The target is a bacterial protein of the nuclear transport factor 2 family: MSDTAMPDAIRAFVDTTNAGDSEGFVAAFTDDAYLNDWGREFHGRDGVASWNETDNIGKRSHFDVHGIRAGRMPEQYLLTLTVSGDGYNGPGTFTFDLRDGLIARFLIA

The starting binder is an antibody Fv: VH: EVQLVQSGAEVKKPGSSVKVSCKASGGSFDFSLFSWVRQAPGQGLEWMGAIIPFFGTANYAQKFQGRVTITADESTSTAYMELSSLRSEDTAVYYCARQDTKYSILAYWGQGTLVTVSS VL: NFMLTQPHSVSESPGKTVTISCTRSSGSFFRNSVQWYQQRPGSAPTTVIYEGNKRASGVPDRFSGSIDSSSNSASLTISGLKTEDEADYYCQSKGRDTRNLIFGGGTKLTVL

The two are predicted to dock like this:
Amino acid sequence: MSDTAMPDAIRAFVDTTNAGDSEGFVAAFTDDAYLNDWGREFHGRDGVASWNETDNIGKRSHFDVHGIRAGRMPEQYLLTLTVSGDGYNGPGTFTFDLRDGLIARFLIA
Amino acid sequence: EVQLVQSGAEVKKPGSSVKVSCKASGGSFDFSLFSWVRQAPGQGLEWMGAIIPFFGTANYAQKFQGRVTITADESTSTAYMELSSLRSEDTAVYYCARQDTKYSILAYWGQGTLVTVSS
Amino acid sequence: NFMLTQPHSVSESPGKTVTISCTRSSGSFFRNSVQWYQQRPGSAPTTVIYEGNKRASGVPDRFSGSIDSSSNSASLTISGLKTEDEADYYCQSKGRDTRNLIFGGGTKLTVL
């Protein structure tokens, strides 16, 4: 367990993915969110919904969280996890920038 | 608009190392994916590894794990590939390539850098 | 992981149609993850087809791509062949569980 408490938006991100709740997943993001998946860019809630369909809940992704830590920027968090499902399977590090309690930026290394 | 300009050709001896640079202009450097791909004379394309500069860590093809180091310098918008313990089989043209941010393709390629390994 | 197998060379006359195959040894072409690159001598590769069947900007519509899941292969088809189409062609895909890119061995197209 890390010393960093998991923010509510990131907890929602994980829980909605594991529950297959696409509406709840998109709602964890700001309306102008930026998503970068290993060099692929997605903009706004429409972009997040698109990625969720092609790469996440649409692929029955499941997240097994190992830890969370603060990043180098204010309101930035790094989540370490293992992803399983019909799409990507393996370890991941997810970087989140929050704004007003929602995910404004989501970066996948 | 997007351009990748690589360092010039090099002649190296076996056992040495080479570091090839790739200066990027246009687009976001930090969040772009940069790949290194080589092509031995008369041979096909071979992916070596990739980096997104913001994360600072690279993914490598298994064949090159332990011999290749891919890095990036945000202040100069330059990606680097260093290959150590050079052998004659490493004689090739080395390309950097940048992934398009709208489509998952290696859309922009540098001009290539010929590295010749000879005694 | 997997391999992509292409014929070493293909040839056809101007005005005719050629198809270059790219067979994947294991796993499917996940999300139509197949790109095709053209390389002329002395030049860097350029994209002609991406995501299985989409043409890159500036590529003539006589270039097309397809995926046949029953044979686990992708195809690049060039109709109305021109001498300027003479080049090496590479397919490329990636593994589902990795960020590694895999290139096919390449196909030399000769237009006779």

Binder residues are marked VH or VL and numbered sequentially along each chain. At the outset, VH lies against target strands bearing N36, E41 and L107 and gathers around the target's loop residue W38. VL also reaches W38, along with the target's D55, K59 and G85 to G87. Every structure and outcome here is computed, and none is measured.

VL D97, in CDR-L3, grazes the target's G87, Y88 and N89. How is predicted binding affected by D97I? It isn't, really. Isoleucine still grazes Y88 and N89, while VL R31 loses a hydrogen bond to the target's T54 backbone. A hydrophobic side chain seems to gain little here, and the starting design remains the incumbent.

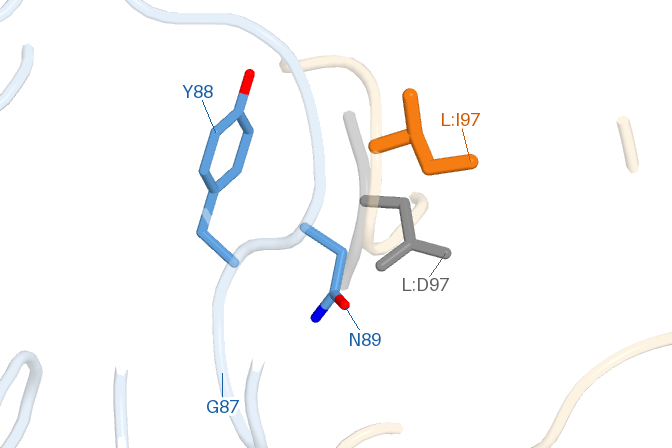
VL D97I beside target G87, Y88 and N89, with the old side chain gray, the new one orange and target residues blue. The close-ups each come from a single predicted structure, whose polar contacts are dashed; some don't hold up in repeat predictions, and the text doesn't count them.

VL R96 hydrogen-bonds to the target backbone at G85, D86 and G87. Would we expect R96K to bind less well than the incumbent? No, comparable binding is predicted. Lysine only brushes target G87, Y88 and N89, and the VL R31 bond to T54 again disappears. Those bonds appear dispensable in this setting, but a tie leaves arginine in place.

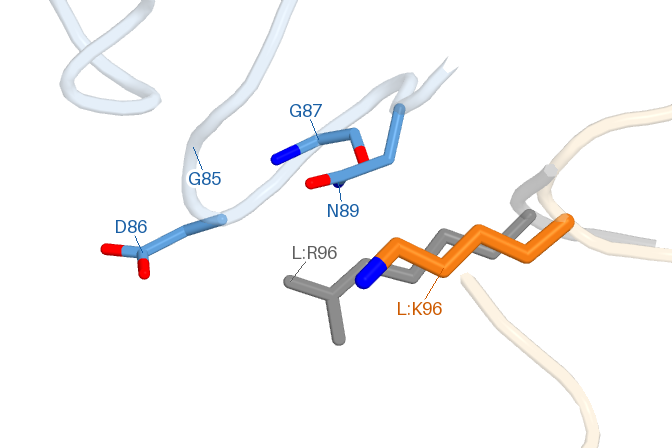
VL R96K beside target G85, D86, G87 and N89.

VH F31, in CDR-H1, rests against target L107 and bonds through its backbone to N36. VL R99, in CDR-L3, lies on target W38 and bonds to the A109 backbone. Is VH F31S + VL R99L better, worse or tied? Far worse, by prediction. The mutant has no reliably modelled pose. Both replacements could remove useful packing, but we cannot divide the blame.

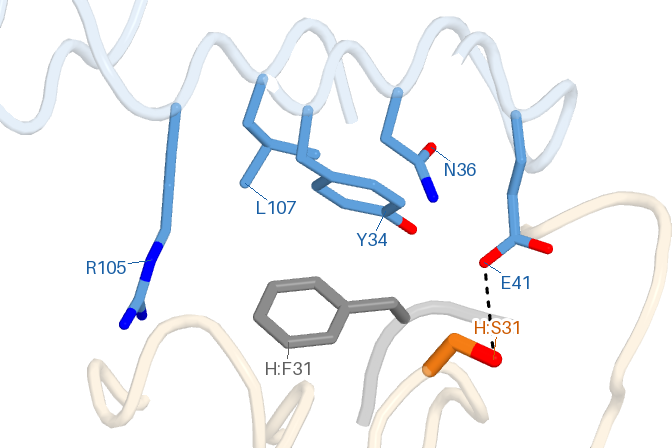
VH F31S beside target Y34, N36, E41, R105 and L107.

VH T101, in CDR-H3, sits against target E41, their backbones hydrogen-bonded, while VL R96 holds the target's G85 to G87. Can VH T101D + VL R96S out-bind the incumbent? No, it is predicted to fall far short. No dependable pose emerges, and this pair alone cannot tell us which replacement is responsible.

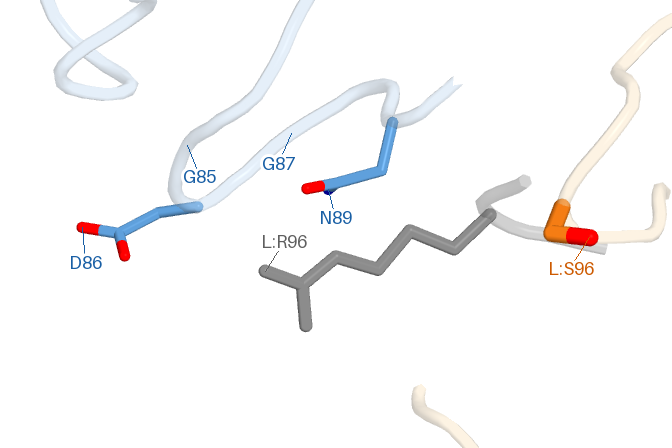
VL R96S, with the mutant laid onto the earlier design's pose, beside target G85, D86, G87 and N89.

If you tried VL R99Y alone, replacing the arginine that meets target W38 and A109, what would you anticipate? A steep decline in predicted binding. The binder cannot be placed with confidence. Tyrosine might pack against tryptophan in principle, but it presumably cannot supply arginine's charge and flexible reach.

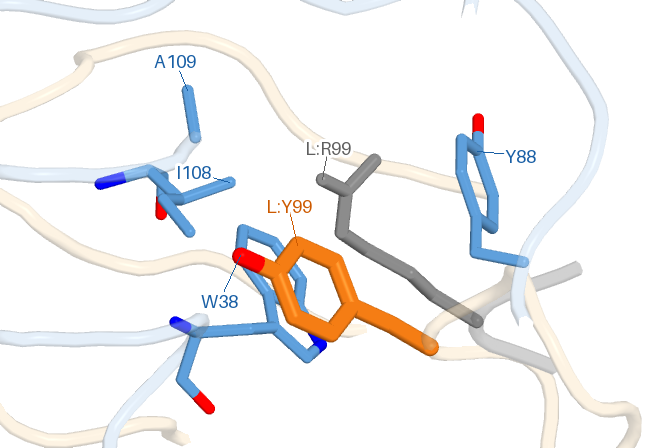
VL R99Y, with the mutant laid onto the earlier design's pose, beside target W38, Y88, I108 and A109.

Return to VH T101, paired with target E41. What does T101N do to predicted binding? Very little. Asparagine keeps the backbone bond and the packing, though VL R96 loses its bond to target D86. A backbone contact can plausibly accommodate either small, neutral side chain. Threonine stays.

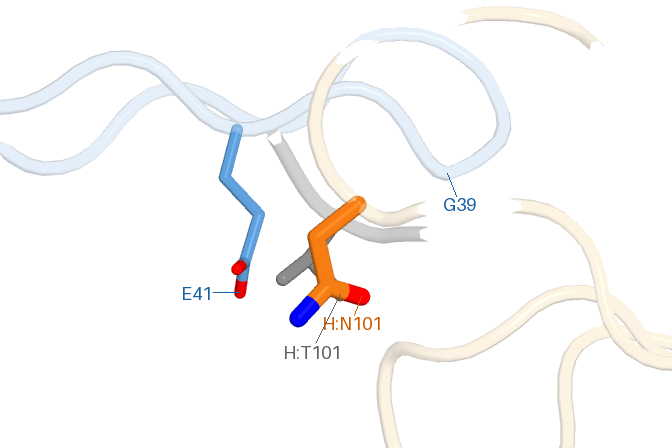
VH T101N beside target G39 and E41.

Would we expect weaker binding from VH T101D alone, at that same contact with target E41? Yes, much weaker binding is predicted, with no trustworthy pose. Aspartate is about the size of the tolerated asparagine, so repulsion from E41 is the likely cause. This replacement could by itself account for the failure of VH T101D + VL R96S.

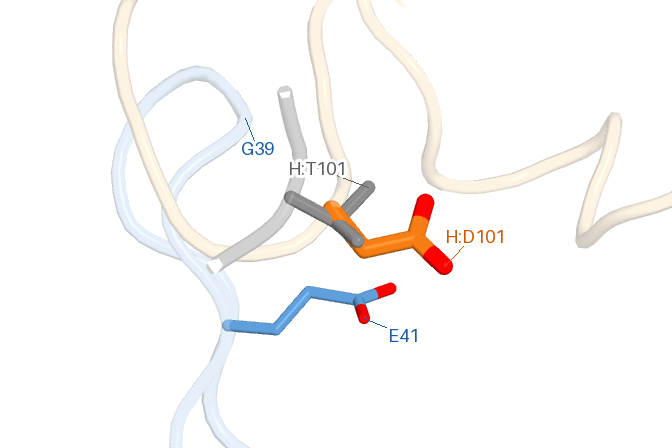
VH T101D beside target G39 and E41.

VL R31, in CDR-L1, forms a salt bridge with target D55 and bonds to the T54 backbone, but sits near the positive R40. VL G95 makes no lasting target contact. Would you call VL R31E + VL G95E better, worse or tied? Better, by prediction, and it becomes the incumbent. VL E31 now lies against target K59 and G87, and VL R96 gains packing on Y88 and N89. Trading repulsion from R40 for proximity to a lysine may help, even with the negative D55 nearby. VL E95 has no steady contact either, but it could influence the loop's shape, so neither replacement gets sole credit.

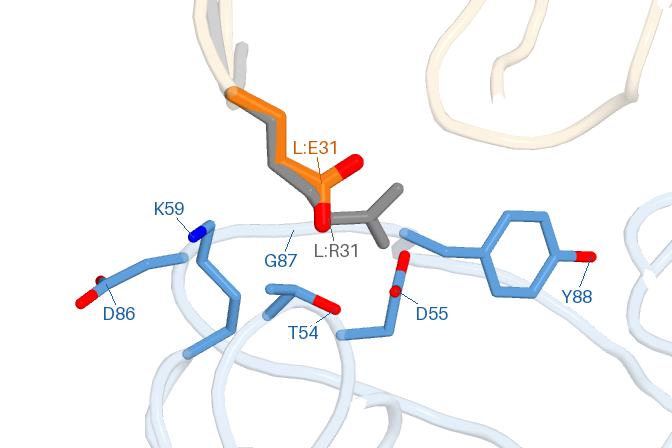
VL R31E, with the old binder laid onto the new pose, beside target T54, D55, K59, D86, G87 and Y88.

In this incumbent, VL R99 still leans on target W38. Can R99P bind more tightly? No, its predicted binding is far poorer, and no convincing pose is found. Proline removes the long side chain and constrains the backbone, either of which could disrupt CDR-L3.

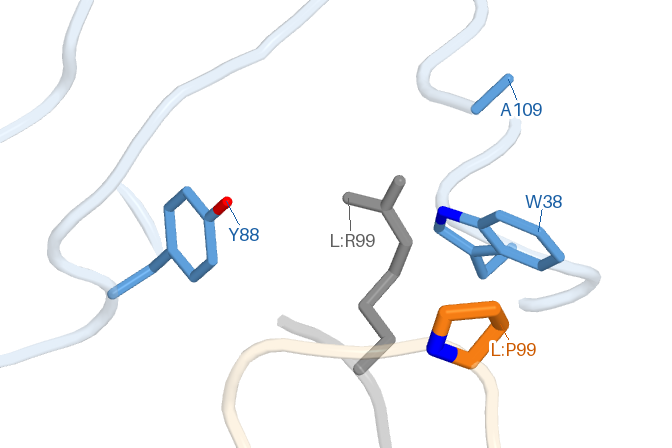
VL R99P beside target W38, Y88 and A109.

VH L33, in CDR-H1, also touches target W38. What would you anticipate from L33V? An improvement is predicted, and we carry it forward. Valine keeps the contact with W38, while VH N59 loses its own. The shorter side chain may let the tryptophan settle more comfortably, though the contacts alone do not explain the gain.

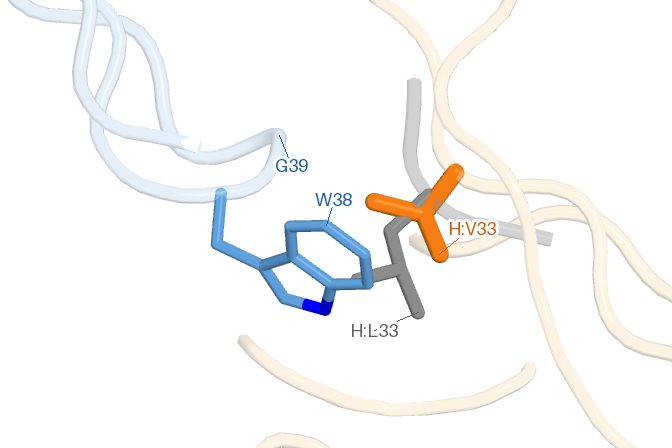
VH L33V beside target W38 and G39.

VH F54, in CDR-H2, presses against target L107. How does F54Y affect predicted binding? Positively, and this mutant becomes the incumbent. The ring stays on L107, and tyrosine adds hydrogen bonds to target Q76 and R105. Elsewhere, VH F31 gains packing on target Y34, and VL D97 on Y88. The likely benefit is a hydroxyl that reaches polar neighbours without sacrificing the hydrophobic contact.

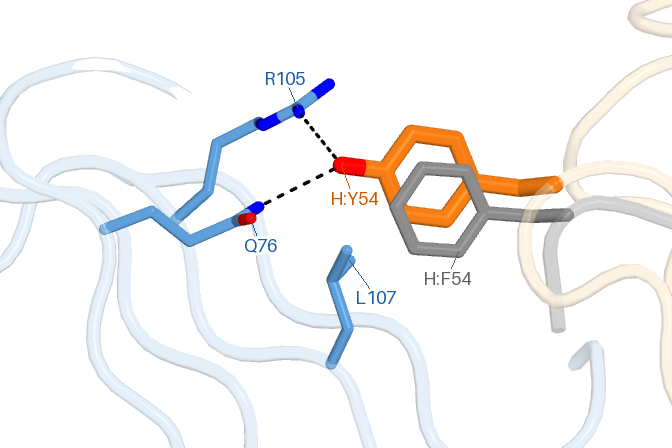
VH F54Y beside target Q76, R105 and L107.

VH F31 now touches both Y34 and L107 of the target and keeps its backbone bond to N36. Should F31S alone weaken binding? Yes, a large loss is predicted. Serine retains the backbone bond and even adds a hydrogen bond to target E41, but the ring's packing is gone. The new polar contact is apparently a poor substitute.

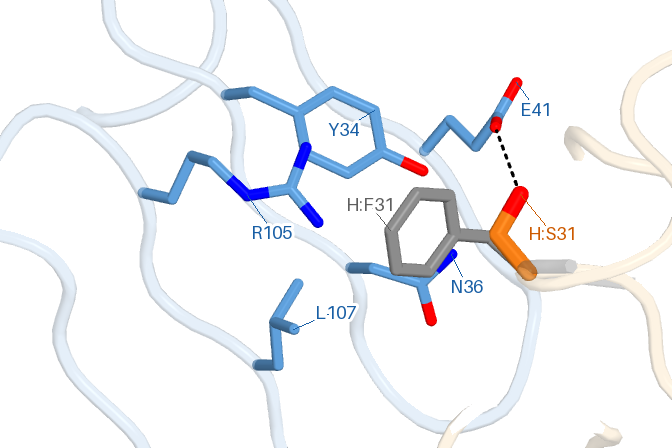
VH F31S beside target Y34, N36, E41, R105 and L107.

VL D97 now nestles against target Y88 and N89 and bonds to the N89 backbone. Better, worse or a tie for D97T? Worse, the prediction says. Threonine only skims those residues. A salt bridge that VL E31 makes with target K59 in the incumbent is lost too, as is the bond from VL R99 to A109. Isoleucine was tolerated when this position was loosely engaged, so aspartate seems to matter more now that it sits against the loop.

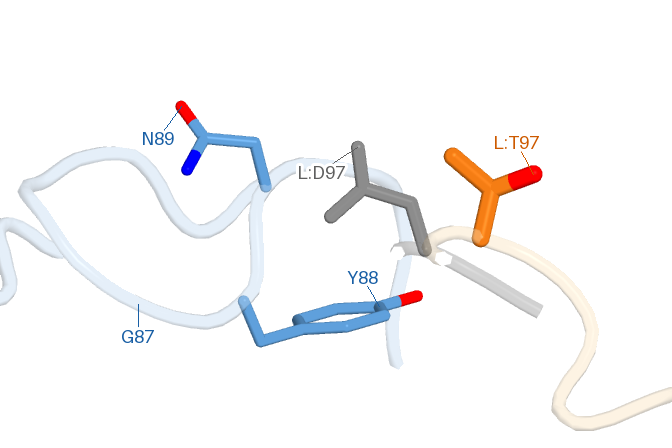
VL D97T beside target G87, Y88 and N89.

Next to that aspartate on Y88 and N89, VL R96 bonds to the target backbone at D86 and G87. Can VL R96H + VL D97K beat the incumbent? No, it is predicted to fall short. Histidine packs against target Y88 and bonds to its backbone, while lysine hardly reaches Y88 and N89. The new contacts probably fail to repay those lost, though either replacement could be at fault.

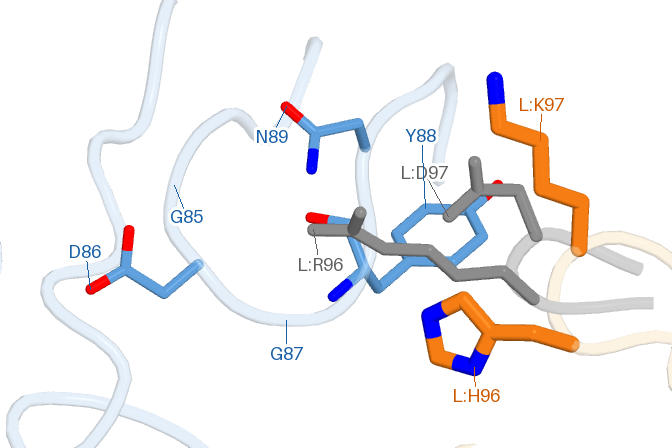
VL R96H + VL D97K beside target G85, D86, G87, Y88 and N89.

VH A50, in CDR-H2, only just reaches target W38. If you tried A50F, what would you expect? A sharp fall in predicted binding. Phenylalanine makes no fuller contact with W38. Meanwhile, VL D97 loses its packing on target Y88 and its bond to N89, and VL R99 loses its bond to A109. The added bulk may push CDR-L3 out of position.

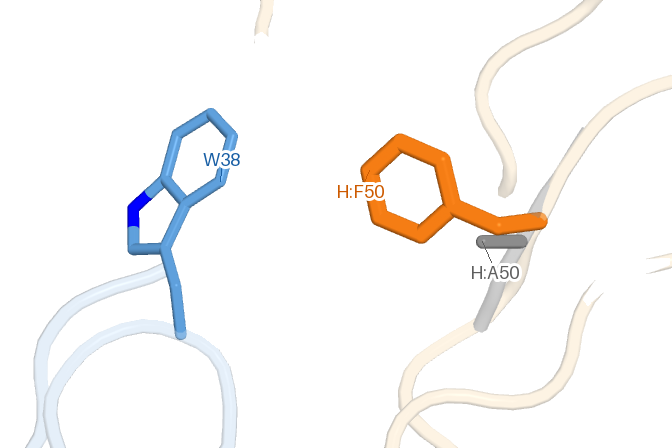
VH A50F beside target W38.

VL F30, in CDR-L1, began against target K59 and G87 but has no steady contact in the incumbent. Does F30Y change predicted binding? Not appreciably. Tyrosine makes no lasting contact either, so its hydroxyl presumably finds no partner on the target. Phenylalanine stays.

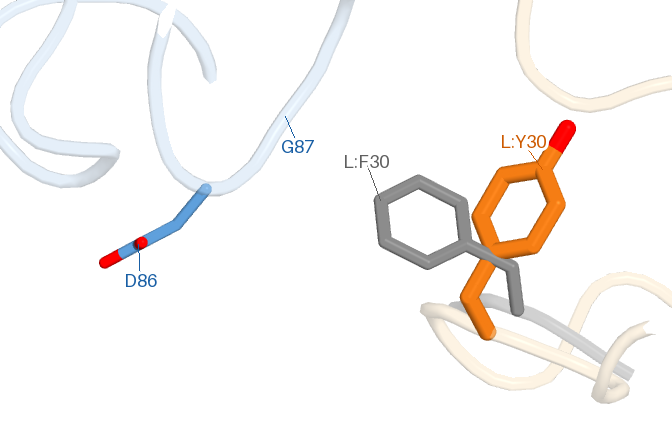
VL F30Y beside target D86 and G87.

Consider VH F31, on target Y34 and L107, together with VH T101, paired with E41. Would we expect F31H + T101Y to bind less well? Yes, far weaker binding is predicted, and the pose is uncertain. A more polar ring at 31 or crowding at 101 could be responsible, but this mutant does not separate them.

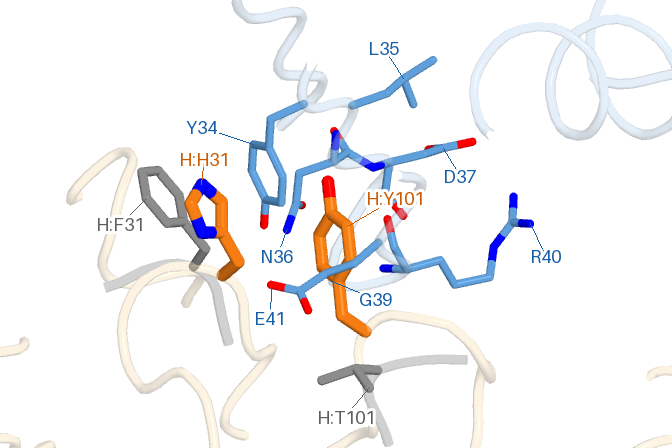
VH F31H + VH T101Y, with the mutant laid onto the earlier design's pose, beside target Y34, L35, N36, D37, G39, R40 and E41.

The best design therefore carries VH L33V + VH F54Y + VL R31E + VL G95E. Its interface is modelled with confidence, and it is predicted to bind far better than the start: VH: EVQLVQSGAEVKKPGSSVKVSCKASGGSFDFSVFSWVRQAPGQGLEWMGAIIPYFGTANYAQKFQGRVTITADESTSTAYMELSSLRSEDTAVYYCARQDTKYSILAYWGQGTLVTVSS VL: NFMLTQPHSVSESPGKTVTISCTRSSGSFFENSVQWYQQRPGSAPTTVIYEGNKRASGVPDRFSGSIDSSSNSASLTISGLKTEDEADYYCQSKERDTRNLIFGGGTKLTVL

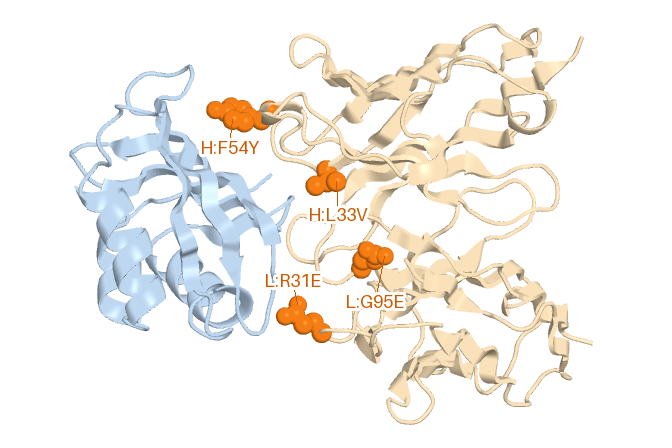
The whole final complex, with the target pale blue, the binder pale orange and side chains that differ from the start as orange spheres.

So what does this target want? The predictions favor aromatic rings around its L107: phenylalanine at VH 31, which also reaches Y34, and tyrosine at VH 54, which bonds to Q76 and R105. Around its W38 they favor valine over leucine at VH 33, a small residue at VH 50 and arginine at VL 99, which in the final model also forms a salt bridge with target D37. VH I52, F55 and Q99 make contacts in these patches too, but are never varied. Opposite target E41, a small, neutral threonine or asparagine suits VH 101.

Along the target's K59 and its D86 to N89 loop, the predictions favor glutamates at VL 31 and 95, tested only together, and aspartate at VL 97. Arginine serves at VL 96, although lysine ties with it in the starting design. They disfavor negative charge at VH 101, bulk at VH 50, loss of the ring at VH 31, and tyrosine or proline in place of VL R99.